Q: How does a binder grip a site that mixes exposed acidic side chains, which need polar partners, with aromatic and aliphatic ones that favor burial? The target is the bacterial ribosomal protein S18 acetylase RimI, and the binder is a nanobody.

Target sequence: MGFTVRIAVAGDYEAVAKIMYQVQKLHVDWRPDIYQDNPYFFDEDYYSFLLDKGSMYVAETEGKVVGVLGIDRRHIENPAQVTRDVIFIDSMAVDAEYRGKGIGHLFFDKVKAIKEEEGLDGIELQVNARNAAAREMYRKCGFTEKSINMELL

Starting nanobody: QVQLVESGGGLVQAGDSLTLSCAASGRTSNTLYLGWFRQHPGKEREFVASISVSRGTTYYADSVKGRFTISRDDVKNMVYLQMNSLKPEDTAVYYCAALTYTPSIFDRQPTYYWGQGTQVTVSS

The predicted pose of the binder on its target:
């Protein structure tokens, strides 16, 4: 079974929204005090906004969309920080039925390729503190902790 | 980052029409919606109408449906509110608004940018 990564298009909305809702449910499981179980949280206006920014990629097999990569290109320029341009990985999600088949690796290869092609300074992400599996996976991919957000409720 | 300048307010009689205009400028790349809010004396701002930047989808408060129309001119970076069949209860300061998001699908951080407002007064 071969997978290809391509830029998302308007016609991908239903498949993308399904996968995004699977991830939203994980967030609800981790922090029901923060995230709501809303199957419509990822509406078509928002999807079109992300498409216009060139922010969405999909993994496809045999015409079926089975993975979603959301990125954000960030230019950081302010009096306190070194000016830099980075890719922020906003989401890297695989349909539950297609997990464990190397799609995440393909997405990471895509992000590295974009970084190189565009001459960017780095790749950043945030991962939920309770997502131990993803944290370990990113560590093995070479990510290190940049900062930690803490709360007192 | 986004600058919004309204025009077109004024004093009109009940039943009249009026068109508000808003010039949007500056950094607009993270703008999902452009729209209009209004503030009656002593009350909080309330939603009137919005238009999505990418799709042109329009949304209206129930109190203005059928009477008000929002539209956008992408070339001029203008947003318009056509107000027909005006009523005294439409009297308010009208604010042009931009709703922006930092792209974070699961942790969206909405930021509103506001114009200075334009007074609409509808006399009976």
């Amino acid at each position: 079974m071969g997978f290809t990564v391509r830029i998302a298009v308007a016609g991908d909305y239903e498949a993308v929204a399904k996968i995004m809702y699977q991830v939203q449910k994980l967030h609800v499981d981790w922090r029901p005090d923060i995230y709501q179980d809303n199957p419509y949280f990822f509406d078509e206006d928002y999807y079109s906004f992300l498409l216009d920014k060139g922010s969405m990629y999909v993994a496809e097999t045999e015409g079926k969309v089975v993975g979603v990569l959301g990125i954000d290109r960030r230019h950081i320029e302010n009096p306190a920080q070194v000016t830099r341009d980075v890719i922020f990985i906003d989401s890297m999600a695989v349909d539950a039925e297609y997990r464990g088949k190397g799609i995440g690796h393909l997405f990471f290869d895509k992000v590295k390729a974009i970084k190189e092609e565009e001459g960017l300074d780095g790749i950043e992400l945030q991962v939920n503190a309770r997502n131990a599996a993803a944290r370990e996976m990113y560590r093995k991919c070479g990510f290190t902790e940049k900062s930690i957000n803490m709360e007192l409720l | 980052q986004v600058q919004l300048v309204e025009s077109g307010g004024g004093l009109v009689q009940a039943g009249d029409s009026l068109t508000l205009s808003c010039a949007a400028s500056g950094r607009t790349s993270n703008t999902l919606y452009l729209g209009w809010f209004r503030q009656h004396p002593g009350k909080e701002r309330e939603f009137v109408a919005s238009i999505s930047v990418s799709r042109g989808t329009t949304y209206y408060a129930d109190s203005v449906k059928g009477r008000f129309t929002i539209s956008r001119d992408d070339v001029k970076n203008m947003v318009y509110l056509q107000m027909n069949s005006l009523k005294p209860e439409d009297t308010a300061v009208y604010y042009c608004a931009a709703l922006t998001y930092t792209p974070s699908i699961f942790d969206r951080q909405p930021t509103y940018y506001w114009g200075q407002g334009t007074q609409v007064t509808v006399s009976s």

A: Numbering each chain sequentially, with no antibody scheme, the nanobody's CDR1 and CDR2 loops meet the target helix running from E44 to K53, while CDR3 reaches target residues including M20, Y35 and D90. Nothing here is measured in a lab: structures and outcomes alike come from computational prediction. Each variant is compared with the template, the best design so far.

Q: Binder I105 rests against target M20, F42, Y46, L50 and D90, with a backbone hydrogen bond to D90. Would the I105L variant be preferred over the template?

A: No, the template is predicted to bind better. Leucine trades those contacts for target S91. Binder P103 gains a backbone hydrogen bond to target R74, but binder D107 stops packing against Y35. The pocket seems to select for shape as well as hydrophobicity.

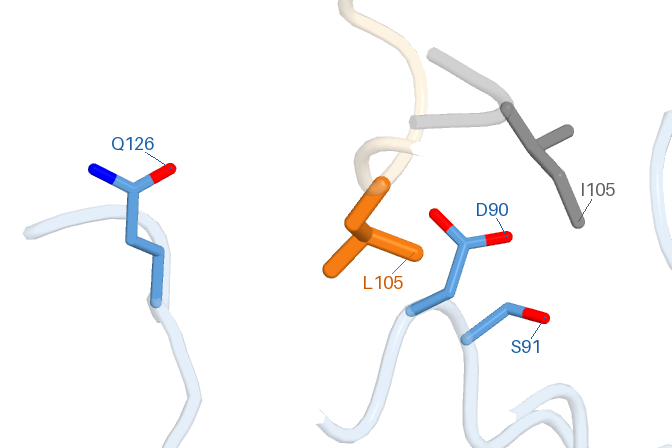
I105L near target D90, S91 and Q126, with the old binder overlaid on the new pose, the old side chain gray, the new one orange and target residues blue. Throughout, dashed lines are the polar contacts of just the one model drawn; a bond that most other predictions lack is treated as absent in the text.

Q: Binder N30 hydrogen-bonds to target K53, and binder T57 to D45. Would you expect N30W+T57K to loosen the hold?

A: No, the predicted hold is about the same. Tryptophan lies against K53, lysine only grazes D45, and binder R55 loses its packing there. Neither original hydrogen bond looks essential.

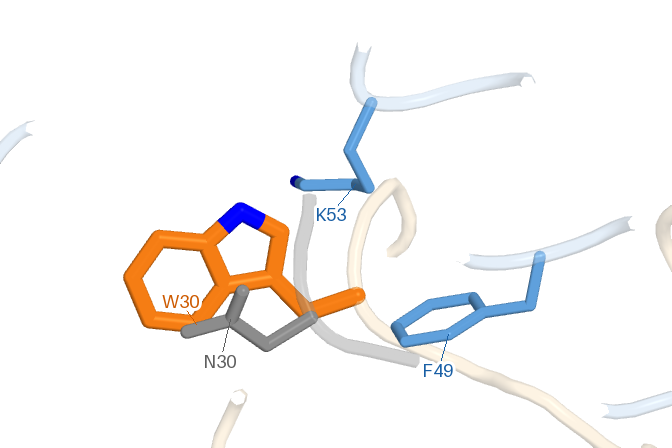
N30W beside target F49 and K53.

Q: Binder D107 touches and hydrogen-bonds to target Y35, while N30 has its bond to target K53. Following N30L+D107I, how does binding compare?

A: It is predicted to be far worse, with no reliable pose to read contacts from. Both mutations remove polar groups, but this pair cannot apportion the blame.

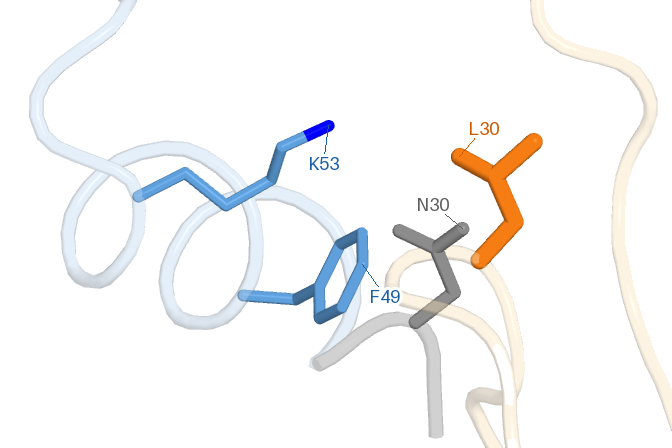
N30L beside target F49 and K53.

Q: Assuming D107G were built, changing only that partner of target Y35, would it beat the template?

A: Probably not; it is expected to fall far short, again with an uncertain pose. Losing aspartate is enough by itself, perhaps because its bond to Y35 anchors CDR3.

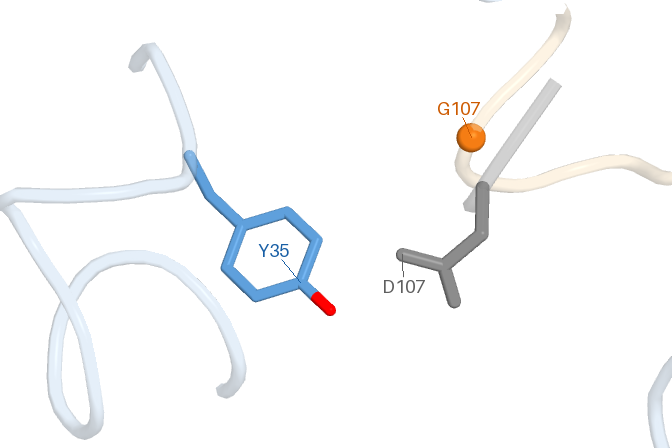
D107G beside target Y35.

Q: Binder S54, in CDR2, touches target S48 and hydrogen-bonds to D52. Would S54I be preferred for engaging the target?

A: No; neither is predicted to bind better. Isoleucine contacts target S48, F49 and D52 without the hydrogen bond. Elsewhere, binder Y101 and S104 gain contacts while Y33, I105 and F106 lose some, so the changes may cancel.

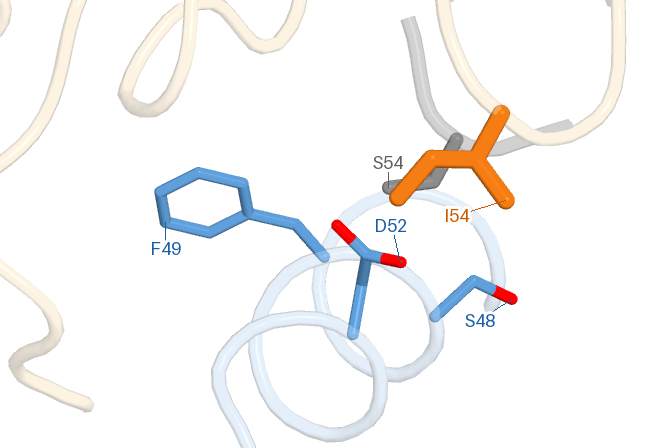
S54I beside target S48, F49 and D52.

Q: Binder Y33, in CDR1, leans on target D45 and hydrogen-bonds to it. Would you expect Y33F to weaken the grip?

A: No, the modelled grip is essentially unchanged. The ring still meets D45, so the hydroxyl appears dispensable, perhaps because D45 has other polar partners.

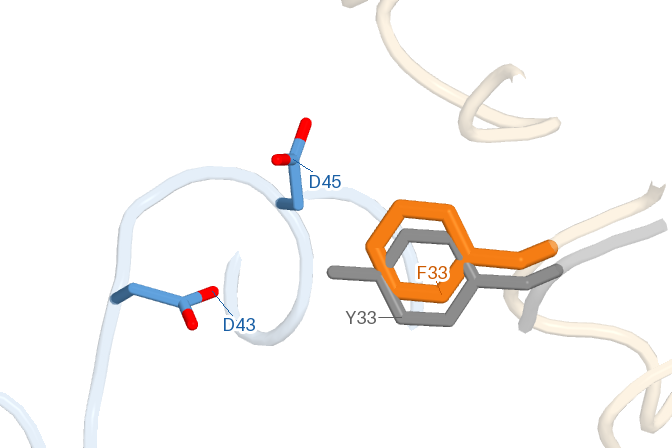
Y33F beside target D43 and D45.

Q: Binder L32 sits against target D45, Y46 and F49. After L32I, how does the binder compare with the template?

A: It is predicted to bind better and becomes the template. Isoleucine keeps Y46 and F49 but leaves D45, and binder R108 gains packing against target F41. Branching nearer the backbone may suit this aromatic patch while keeping carbon away from the acid.

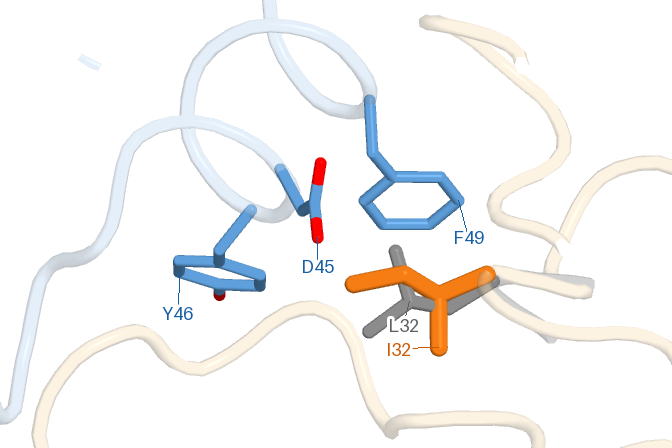
L32I beside target D45, Y46 and F49.

Q: Binder Y33 and D107 touch and hydrogen-bond to target D45 and Y35, respectively. If Y33L+D107Y were built, would it outdo the template?

A: Probably not; computed binding is far worse, and no dependable pose emerges. That fits a need for aspartate at 107, though Y33L may contribute.

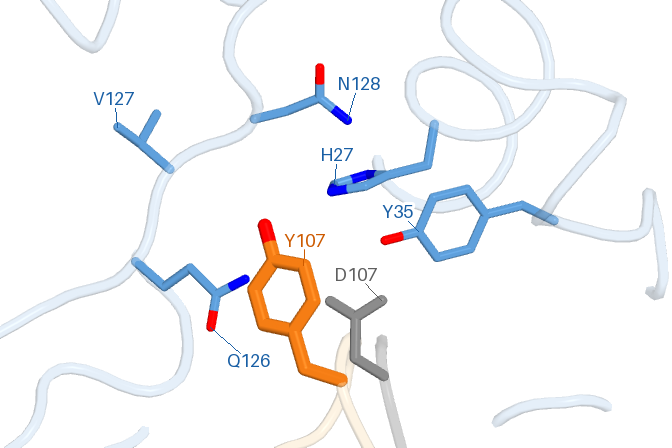
D107Y among target H27, Y35, Q126, V127 and N128.

Q: Binder I32 now contacts target Y46 and F49. Would I32Y be favored over the template?

A: No, the template is predicted to bind far better. Tyrosine keeps both contacts, adds D45 and hydrogen-bonds to the Y46 backbone, but binder Y33 loses its hold on D45. The large ring may displace its neighbor.

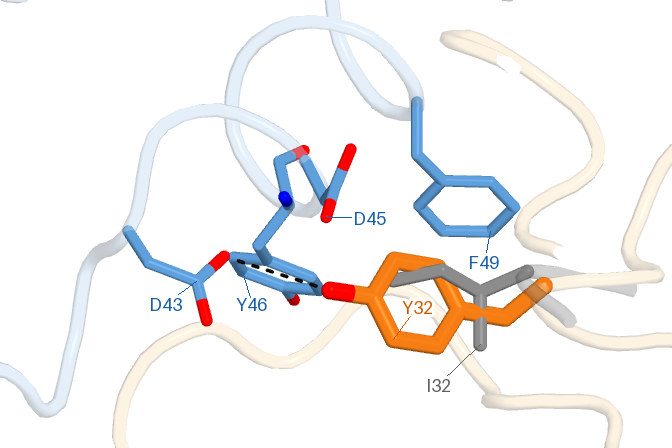
I32Y beside target D43, D45, Y46 and F49.

Q: In this template, binder S54 touches target S48 and hydrogen-bonds to D52 and the backbones of S48 and F49. Would you expect S54R to loosen the hold?

A: Yes, the predicted hold loosens. Arginine lies against all three and forms a salt bridge with D52. Binder S104 and I105 gain contacts, but binder Y33 loses its bond to target D45, I105 its packing on Y46, and D107 its packing on Y35. Accommodating the long side chain may cost more than the bridge returns.

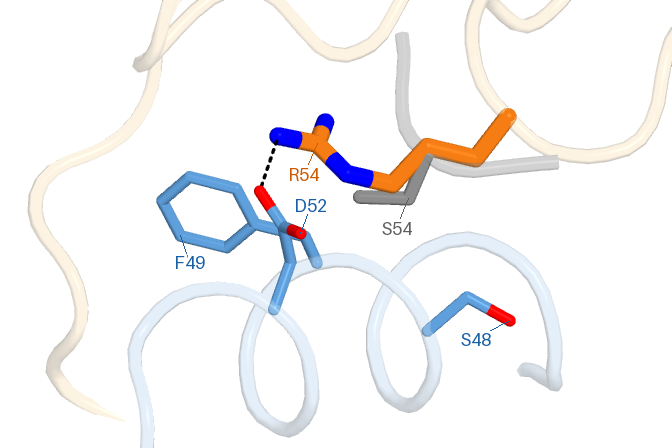
S54R beside target S48, F49 and D52.

Q: Binder S104, in CDR3, only brushes target Y46 and D90. Following S104P, how does binding compare?

A: It is predicted to improve, so S104P joins L32I in the template. Proline makes only glancing contact with target F88, D90 and Q126, which does not explain the gain. Its ring may hold the loop in a suitable shape.

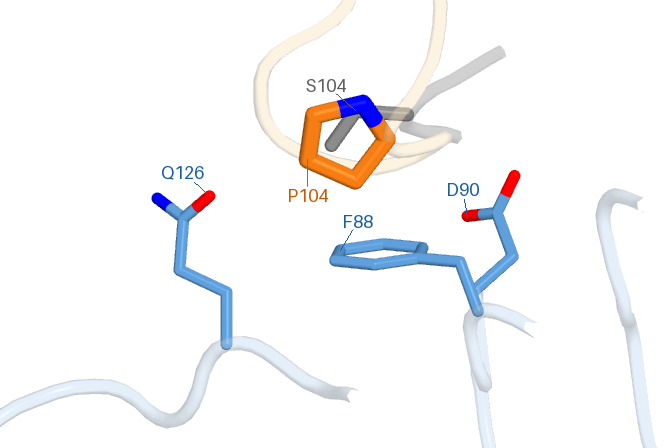
S104P beside target F88, D90 and Q126.

Q: Assuming P104I were built, replacing that light contact with target F88, D90 and Q126, would it beat the template?

A: Probably not; it is expected to fall far short. Isoleucine skims target Y46, R74, D90 and Q126, and binder D107 lets go of Y35. This suggests that position 104 shapes the loop more than it fills space.

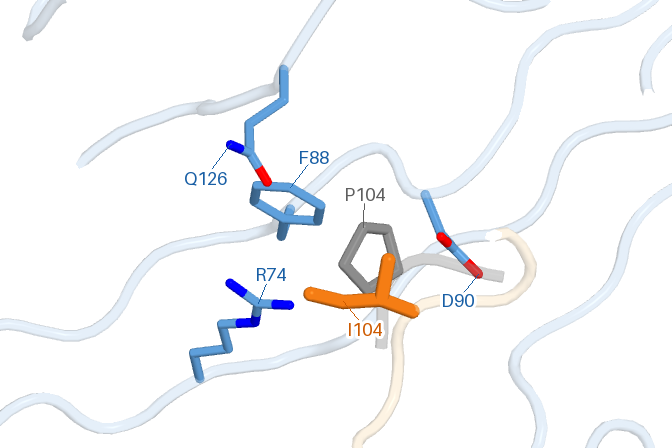
P104I beside target R74, F88, D90 and Q126.

Q: Binder Y101, also in CDR3, rests on target Y46. Would the Y101I variant be preferred?

A: No; the two are predicted to bind comparably. Isoleucine also meets Y46, so nonpolar surface may be sufficient here.

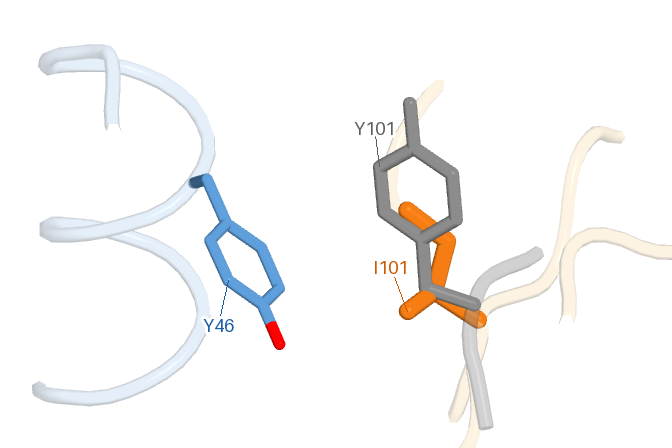
Y101I beside target Y46.

Q: Binder R55, in CDR2, lies along target E44, D45 and S48, forming salt bridges with both acids. Would you expect R55N to weaken the hold?

A: Yes, the modelled hold weakens. Asparagine touches S48 and hydrogen-bonds to D45, but binder S52 loses its bond to D45, and binder S54 loses one to D52 while gaining one to S48. A short, neutral amide probably cannot replace a positive charge spanning these acids.

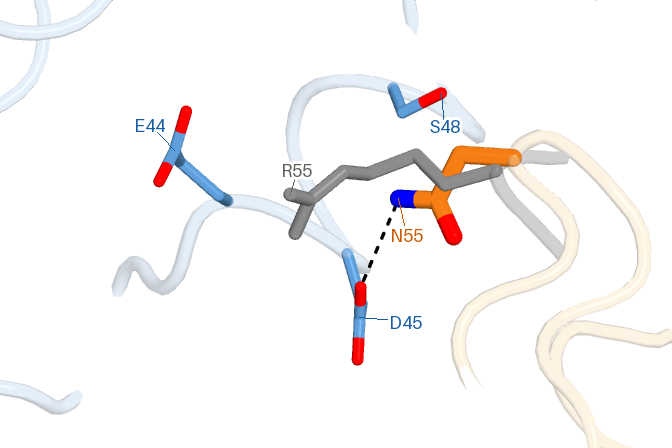
R55N beside target E44, D45 and S48.

Q: In CDR3, binder P103 touches target D72, while binder Q109 has no consistent partner. Following P103G+Q109V, how does the binder compare?

A: It is predicted to bind better, and both mutations enter the template. Glycine grazes target D90, valine finds no lasting contact, and binder Y101 gains target F49. The loop may settle differently, but neither mutation can be credited alone.

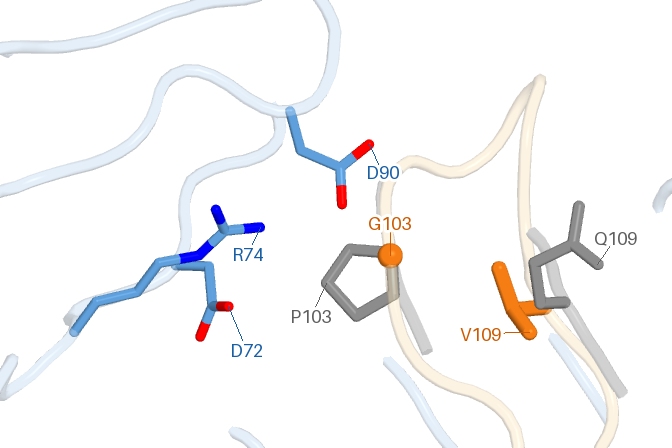
P103G+Q109V with target D72, R74 and D90.

Q: Which design is best overall?

A: The one carrying L32I+P103G+S104P+Q109V. Its interface is confidently modelled, and its predicted binding is far better than the starting nanobody's.

Final sequence: QVQLVESGGGLVQAGDSLTLSCAASGRTSNTIYLGWFRQHPGKEREFVASISVSRGTTYYADSVKGRFTISRDDVKNMVYLQMNSLKPEDTAVYYCAALTYTGPIFDRVPTYYWGQGTQVTVSS

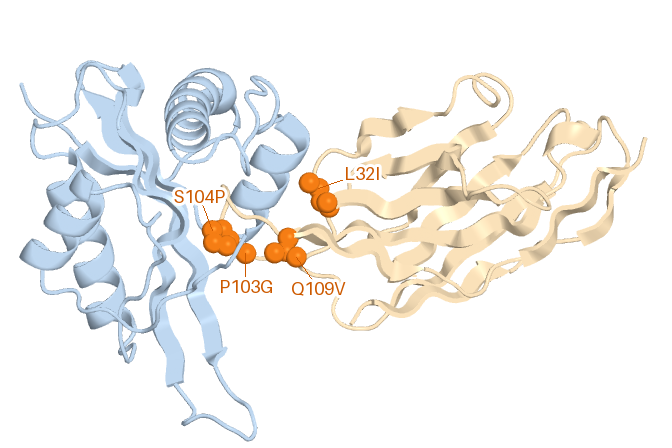
The final complex, with the target pale blue, the binder pale orange and side chains that differ from the start as orange spheres.

Q: What does this target want from a binder?

A: The predictions favor a CDR3 with isoleucine at 105 in the hydrophobic pocket and aspartate at 107 facing target Y35. Binder F106 and R108 add contacts, though no variant tests them. Proline is favored at 104, as is glycine at 103 paired with valine at 109, possibly for loop shape.

Along the target helix, they favor binder isoleucine at 32 against Y46 and F49, and arginine at 55 beside E44 and D45. The binder tolerates phenylalanine at 33 and isoleucine at 54 or 101.

They argue against replacing binder D107, and against leucine at 105, isoleucine at 104, tyrosine at 32, arginine at 54 or asparagine at 55. An added hydrogen bond or salt bridge can be a poor trade when existing contacts are lost with it.